How do you grip a surface that is greasy in one place, charged in another and little more than bare backbone in a third? That is the problem posed by this site on a YdhG-like domain-containing protein from Mucilaginibacter. Flexible methionines and aromatic rings lie near glycine-containing loops and a helix bearing arginine and lysines. Each calls for different chemistry, and here a single nanobody has to supply it all.

The target sequence is: MTIADHLNQQETARIPLMSELHRVILKNDTTVIATVGSMMGKQMILYTDRGSFKYGLAGSKDHITLHVLPIYGNALLHARYVELLPNAKLQKGCINFKNEAQMPLEIAAQLIADCAGIDMIAIRQNYLDKKKK

The starting nanobody is: QVQLQESGGGLVQAGGSLRLSCAASGSTFLIWAMGWYRQAPGKEREFVATIYVEGGTDYADSVKGRFTISRDNAKNTVYLQMNSLKPEDTAVYYCAVALLGLLNSPGDADYWGQGTQVTVSS

Predicted starting complex, target first:
């Protein structure tokens, strides 16, 4: 299944914003590759850096979820986007929203750009290496 | 260092139920995904279920509707409620975690438990 095929299968009201968010992610983080894959029992667009999950973009009947693994262990980054996205529902690493008013594309671009320099593979490996000390 | 301790396995008749538990210790709470795999004699280790820190779940088709995964983040513990058990569910069940990533295949796991035997008799 192609990215375009997946997007065309979403609720019609979701397609424009999801399509723009897809472009925003690829434009602002050049380290990831996008594929259609499964997470949480749901097909979505997965963005991976060297095979490692970094972002996910999922549509549902009444909202969009943007999964942003880089903010999960990053309290400063998380707190910044709690302030910048007051009308979205920010969880620990996932952001739920219905429309562009809740997830402005300019803020989404800024979010992905802030995450682009975060190497999730290095962070994971550094944690695993701590057990050797 | 994360250590995983499974419990709750045993022998049960077909149609019965078991609840598996796996407590993670030694974590700085970076565990993004926790889950269960199983391995029957002569077979490859296979995916059973995964639960992510924010509550999202995934299940193998063979267990959907019969098994329920849940987690208690305060106890750093993952559970597998197994209902309507069948002889083909007989396997060693392994707890697995991925600290910062998906947990869809055995290669994704950062740590494994030692396993607990589940035997379903007809």
């Amino acid at each position: 299944m192609t990215i375009a095929d997946h997007l065309n299968q979403q609720e019609t009201a979701r397609i424009p914003l999801m399509s723009e968010l897809h472009r925003v992610i690829l434009k602002n983080d050049t380290t990831v590759i996008a594929t259609v894959g499964s997470m949480m029992g749901k097909q979505m667009i997965l963005y991976t850096d060297r095979g490692s999950f970094k972002y996910g973009l999922a549509g549902s009947k009444d909202h969009i979820t943007l999964h942003v693994l880089p903010i999960y262990g990053n309290a400063l980054l998380h707190a910044r986007y709690v302030e910048l996205l007051p009308n979205a529902k920010l969880q620990k690493g996932c952001i739920n929203f219905k429309n562009e008013a809740q997830m402005p594309l300019e803020i989404a671009a800024q979010l992905i750009a802030d995450c682009a320099g975060i190497d999730m593979i290095a962070i994971r490996q550094n944690y695993l290496d701590k057990k050797k000390k | 260092q994360v250590q995983l301790q499974e419990s709750g396995g045993g022998l049960v008749q077909a149609g019965g139920s078991l609840r598996l538990s796996c407590a993670a210790s030694g974590s700085t709470f970076l565990i993004w995904a926790m889950g269960w795999y199983r391995q029957a004699p002569g077979k490859e280790r296979e995916f059973v279920a995964t639960i992510y820190v924010e509550g999202g779940t995934d299940y193998a088709d063979s267990v959907k509707g019969r098994f329920t995964i849940s987690r208690d983040n305060a106890k750093n513990t993952v559970y597998l409620q197994m209902n309507s058990l069948k002889p083909e569910d007989t396997a060693v069940y392994y707890c697995a975690v991925a600290l910062l990533g998906l947990l869809n295949s055995p290669g994704d796991a950062d740590y494994w438990g030692q396993g607990t035997q589940v035997t379903v008799s007809s």

Residues are numbered sequentially along each chain, with no antibody numbering scheme. Every structure and every effect on binding described here comes from computer prediction, not from the bench. A script picks the swaps, and each mutant is built on and compared with the incumbent, the best design up to that point.

At the start, the nanobody's Trp32 in CDR1 and Leu100 in CDR3 rest against the target's Tyr72. From CDR2, Tyr52 covers the target's Met39 and Met40, while Glu54 hydrogen bonds to the backbone of its Lys92 and Gly93. Asp110 in CDR3 forms a salt bridge with the target's Arg124.

The first mutant, V53I/Y111E, scores above the starting design. In CDR2, Ile53 leans on the target's Tyr72 just as valine did. In CDR3, Tyr111 lay against the target's Leu128, whereas Glu111 packs against Tyr127 and Lys131, hydrogen bonding to the former and making a salt bridge with the latter. The nanobody's Val2, Asp58 and Gly107 also gain hydrogen bonds, though some packing is lost elsewhere. An acid suits this positively charged helix, but the swaps arrive together, so neither can claim the credit. Both are carried forward in the new incumbent.

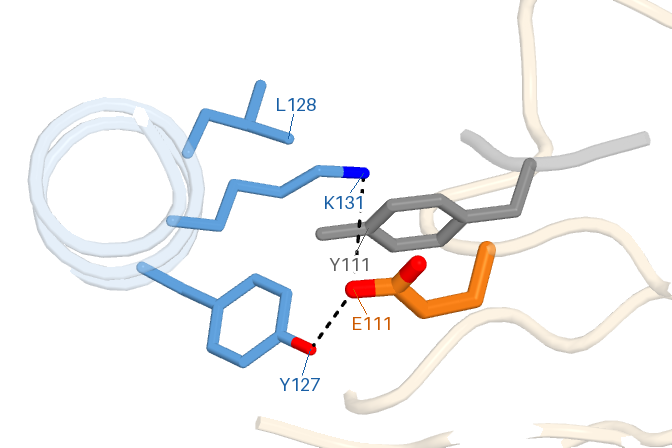
Y111E beside the target's Tyr127, Leu128 and Lys131, with the old side chain in gray, the new one in orange and target residues in blue. In every panel, a dashed line is a polar contact in that particular model; the description keeps to bonds found in a majority of the models.

With G101P, computed binding goes down sharply. Gly101 in CDR3 only grazes the target's Leu69, and with proline there the model cannot place the nanobody with confidence. Glycine can adopt backbone angles that proline's ring forbids, so the loop may need that freedom, or simply the room.

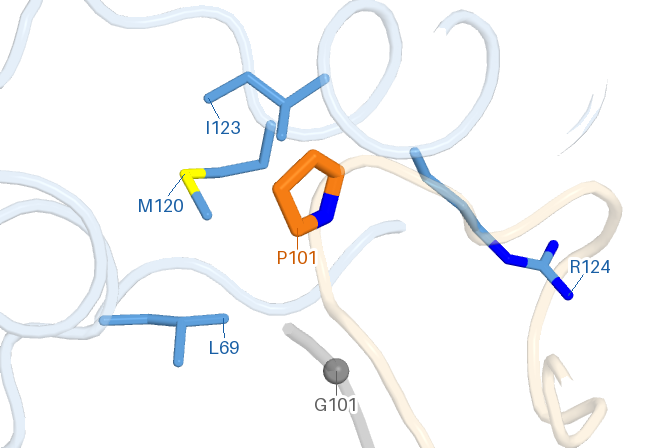
G101P laid onto the incumbent's pose, with the target's Leu69, Met120, Ile123 and Arg124.

E54L/T57I underperforms in silico by a wide margin. In the incumbent's CDR2, Glu54 sits against the target's Gln91 and Cys94 and hydrogen bonds to the backbone of Lys92 and Gly93, while Thr57 pairs backbone to backbone with the target's Gly41. The mutant yields no reliable complex. Leucine's side chain cannot accept hydrogen bonds, which is a plausible cause, although Ile57 could also disturb the loop.

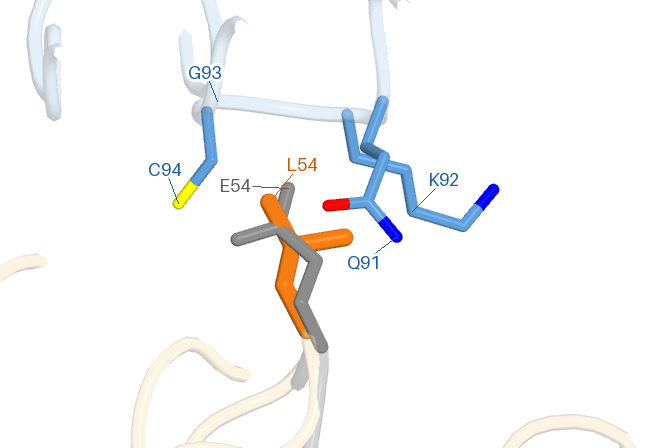
E54L laid onto the incumbent's pose, with the target's Gln91, Lys92, Gly93 and Cys94.

L100F is predicted to weaken binding. Leu100 in CDR3 nestles against the target's Tyr72 and Met120, and phenylalanine keeps both partners and adds Ile123. In CDR1, Phe29 reaches the target's Gly73, and Trp32 gains a backbone hydrogen bond to Tyr72 but loses touch with the target's Phe53. The contacts alone do not explain the drop. Perhaps a flat ring fits this spot less comfortably than a branched chain.

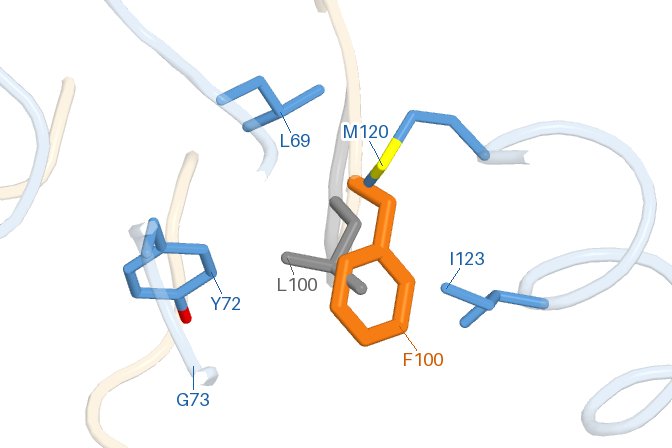
L100F among the target's Leu69, Tyr72, Gly73, Met120 and Ile123.

L30G/L99I scores far below the incumbent. Leu30 in CDR1 made a backbone hydrogen bond to the target's Tyr72, which Gly30 hardly reaches. In CDR3, Ile99 keeps leucine's contact with the target's Tyr127, adds Arg124 and Leu128, and hydrogen bonds to Arg124 through its backbone. Other packing grows too, yet the nanobody's Asp58 loses its hydrogen bonds to the target's Met40 and Gly41, and Val2 loses its bond to Tyr127. The extra packing may be poor compensation for those polar links, though the damage cannot be pinned on either swap.

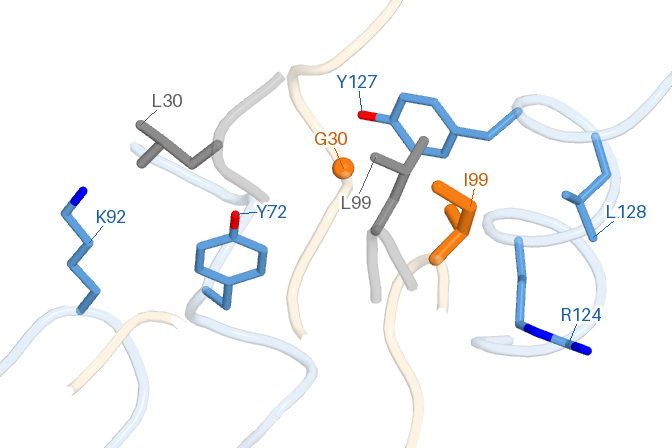
L99I and L30G, with the target's Tyr72, Lys92, Arg124, Tyr127 and Leu128.

Computed binding goes down with L100R. Arginine still touches the target's Met120 but gives up leucine's contact with Tyr72. This CDR3 position faces a largely nonpolar patch, where a charged group probably pays for shedding water and gets little back.

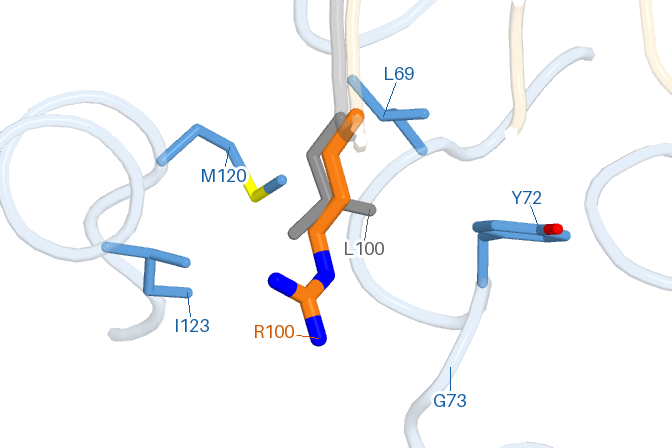
L100R with the target's Leu69, Tyr72, Gly73, Met120 and Ile123.

G56N is predicted to weaken binding severely. Gly56 in CDR2 merely brushes the target's Met40, yet with asparagine in its place no dependable pose emerges. So faint a contact cannot account for the result. The turn may rely on glycine's flexibility, or there may be no space for a side chain.

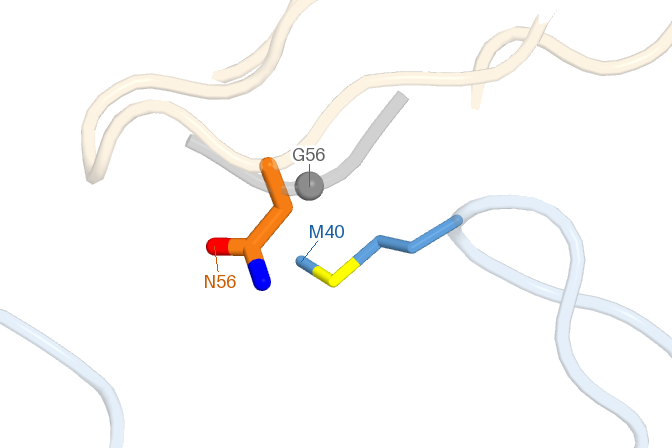
G56N next to the target's Met40.

L100N underperforms the incumbent in silico. Like arginine, asparagine holds on to the target's Met120 and lets go of Tyr72, and the nanobody's Trp32 also slips off the target's Phe53. With an aromatic, a charged and a small polar residue all falling short, the likely reading is that this position rewards both leucine's greasiness and its shape.

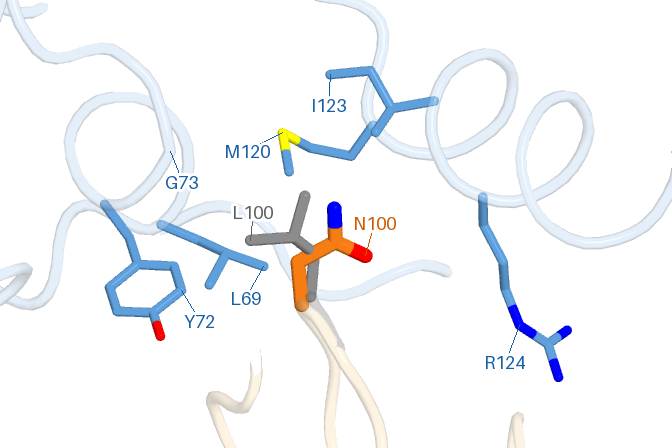
L100N with the target's Leu69, Tyr72, Gly73, Met120, Ile123 and Arg124.

For E54L/L102F, computed binding drops steeply. The mutant removes the carboxylate that Glu54 offers to the backbone of the target's Lys92 and Gly93, and it enlarges Leu102, the CDR3 residue lying against the target's Met39 and Phe53. The model finds no convincing arrangement. E54L has now fared badly alongside different partners, which casts suspicion on it without clearing Phe102.

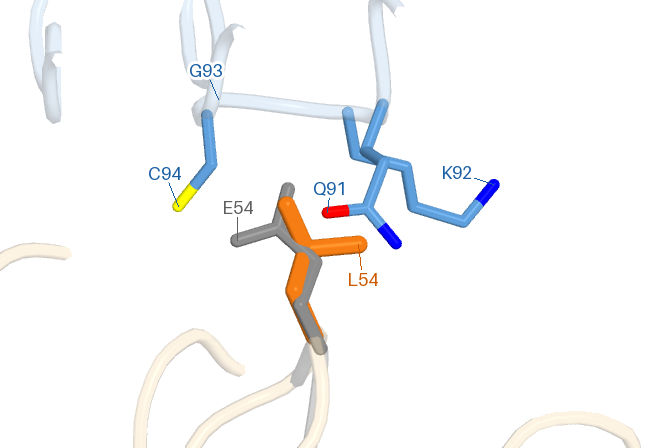
E54L from this mutant laid onto the incumbent's pose, near the target's Gln91, Lys92, Gly93 and Cys94.

Y52R/A109D also scores far below the incumbent. Before the swaps, Tyr52 in CDR2 covers the target's Met39 and Met40, and Ala109 in CDR3 hydrogen bonds through its backbone to the target's Arg124. Afterwards the pose is too uncertain to read. Methionines generally pack well against aromatic rings, so arginine may be a poor substitute, but a new acid beside the nanobody's Asp108 and Asp110 could also upset CDR3.

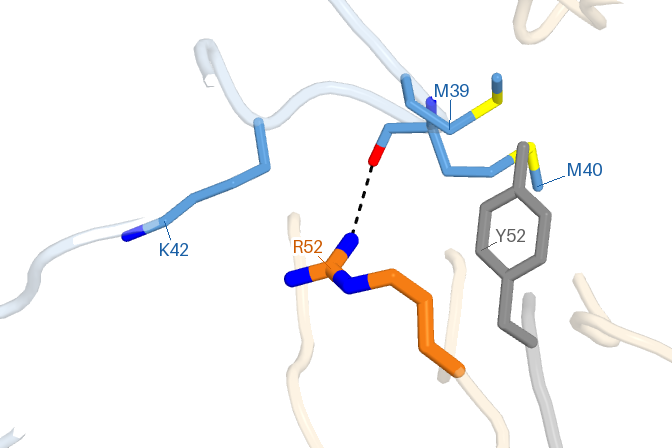
Y52R with the target's Met39, Met40 and Lys42.

I31V/Y52P is predicted to weaken binding greatly. In CDR1, Ile31 was only just in reach of the target's Tyr72, and Val31 makes a backbone hydrogen bond to it, while neighboring Leu30 loses its own. In CDR2, Pro52 retains the target's Met40 but abandons Met39. Despite some new packing elsewhere, the nanobody's Trp32 leaves the target's Phe53 and Gly107 releases Arg124. Both mutants lacking Tyr52 do badly, which suggests that its ring matters, although each carries a second swap.

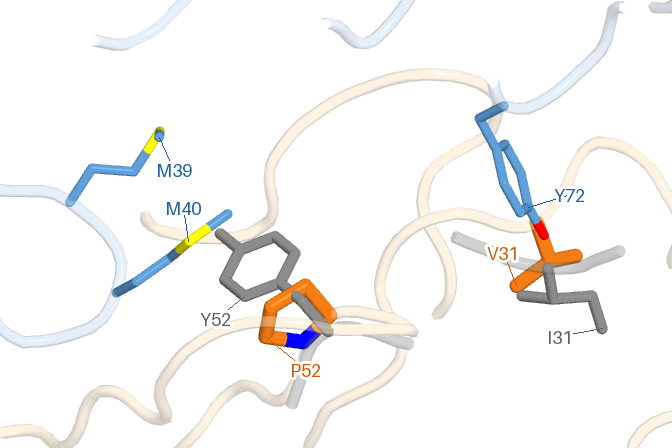
Y52P and I31V with the target's Met39, Met40 and Tyr72.

E54K/D108N heavily underperforms in silico. Lysine reverses the charge of Glu54 and cannot accept hydrogen bonds from the backbone of the target's Lys92 and Gly93. Asparagine neutralizes Asp108 in CDR3, whose backbone was bonded to the target's Arg124. No trustworthy complex results. Either swap could contribute, but every mutant without Glu54 has lost its pose, consistent with that acid acting as an anchor.

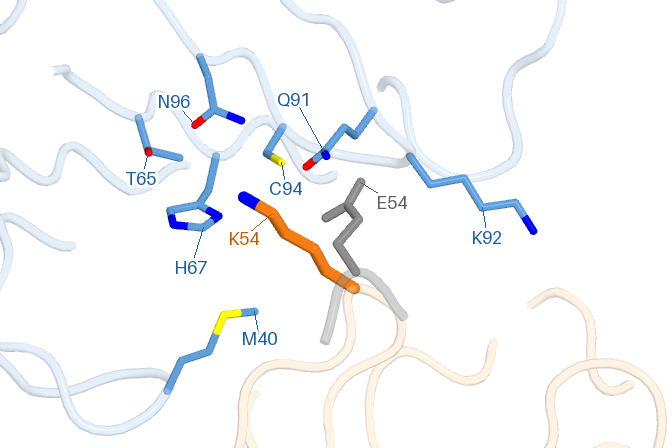
E54K with the target's Met40, Thr65, His67, Gln91, Lys92, Cys94 and Asn96.

W32Y is predicted to strengthen binding. Trp32 in CDR1 touched the target's Phe53, Leu69 and Tyr72. Tyrosine keeps Leu69 and Tyr72, and the nanobody's Leu100 now extends to the target's Ile123. A smaller ring may preserve the useful aromatic packing while letting its neighbors settle closer. This mutant becomes the incumbent, and Tyr32 is carried forward.

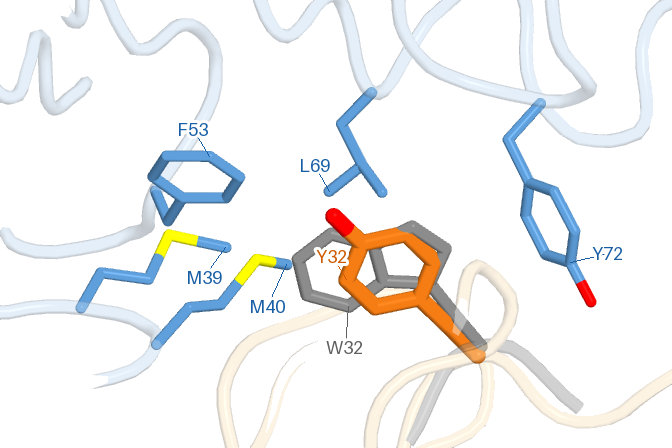
W32Y with the target's Met39, Met40, Phe53, Leu69 and Tyr72.

A109G scores about level with the incumbent. By now Ala109 in CDR3 has no consistent contact with the target, and glycine only skims its Arg124. The nanobody's Tyr52 loses the target's Met39 and Leu100 loses Ile123, at no evident cost. The alanine methyl group seems to matter little, and the incumbent stays, with Ala109 in place.

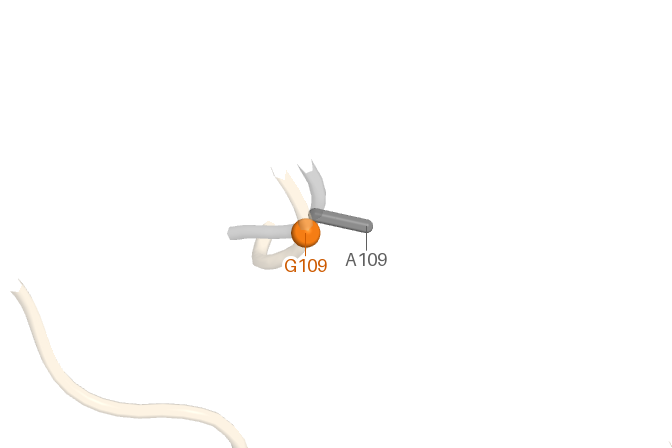
A109G, with no target residue close enough to be drawn.

L102A outperforms the incumbent in silico. Leu102 in CDR3 pressed against the target's Met39 and Phe53, which alanine scarcely touches. Meanwhile the nanobody's Tyr32 picks up the target's Met40 and Asp58 picks up Met39, although Glu54 loses a hydrogen bond to the backbone of Cys94 and Leu100 loses Ile123. Trimming a hydrophobic contact sounds costly, but the vacated room may let CDR1 and CDR2 close in on the methionines. Ala102 is carried forward in the new incumbent.

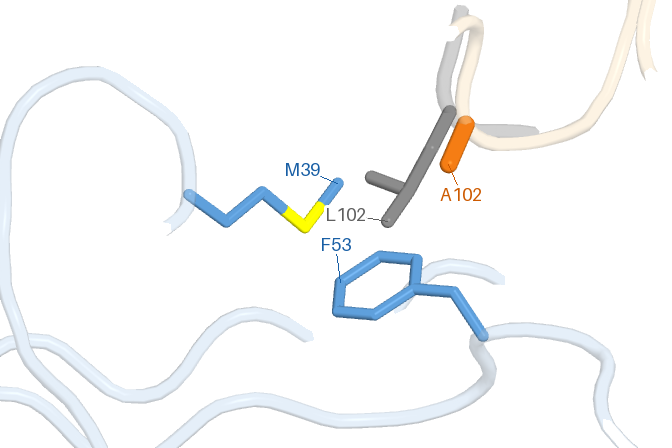
L102A beside the target's Met39 and Phe53.

With D58F, computed binding falls a long way. Asp58 in CDR2 lies against the target's Met39 and Met40 and hydrogen bonds to the backbone of Met40 and Gly41. Phenylalanine manages only to touch Gly41. A ring might look attractive beside methionines, but this position apparently needs a compact polar group that can engage their loop's backbone.

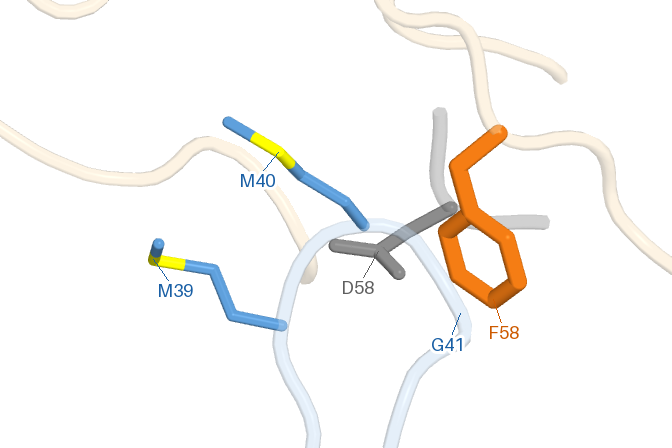
D58F with the target's Met39, Met40 and Gly41.

The best design overall is therefore the incumbent carrying W32Y/V53I/L102A/Y111E. It scores far above the starting nanobody in predicted binding, and its interface is modelled with confidence.

Its sequence is: QVQLQESGGGLVQAGGSLRLSCAASGSTFLIYAMGWYRQAPGKEREFVATIYIEGGTDYADSVKGRFTISRDNAKNTVYLQMNSLKPEDTAVYYCAVALLGALNSPGDADEWGQGTQVTVSS

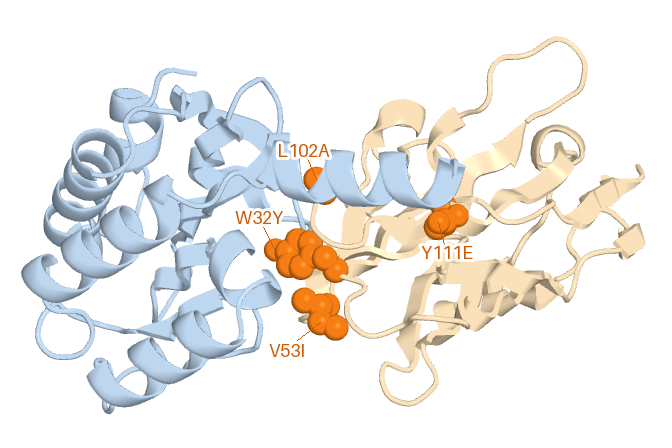
The final complex, with the target in pale blue, the nanobody in pale orange and the side chains that differ from the start as orange spheres.

So what does this target want from a binder? On the nonpolar surface formed by its Met39, Met40, Phe53, Leu69, Tyr72 and Met120, the predictions favor fit over bulk. That means tyrosine rather than tryptophan at nanobody position 32, leucine at 100 and a small alanine at 102, probably with the ring of Tyr52 kept over the methionines. For the target's loops, they favor acids that can accept backbone hydrogen bonds: Asp58 at Met40 and Gly41 and, on less direct evidence, Glu54 at Lys92 and Gly93. Along the basic helix, the preferred design pairs its Asp110 with the target's Arg124 and its Glu111 with Tyr127 and Lys131, though Glu111 was only ever introduced together with Ile53.

The predictions argue against putting hydrophobic residues in place of the CDR2 acids, trading Leu100 for a polar, charged or aromatic side chain, and giving up Gly56 or Gly101. Those glycines hardly contact the target, yet a single swap at either is enough to lose a confident pose.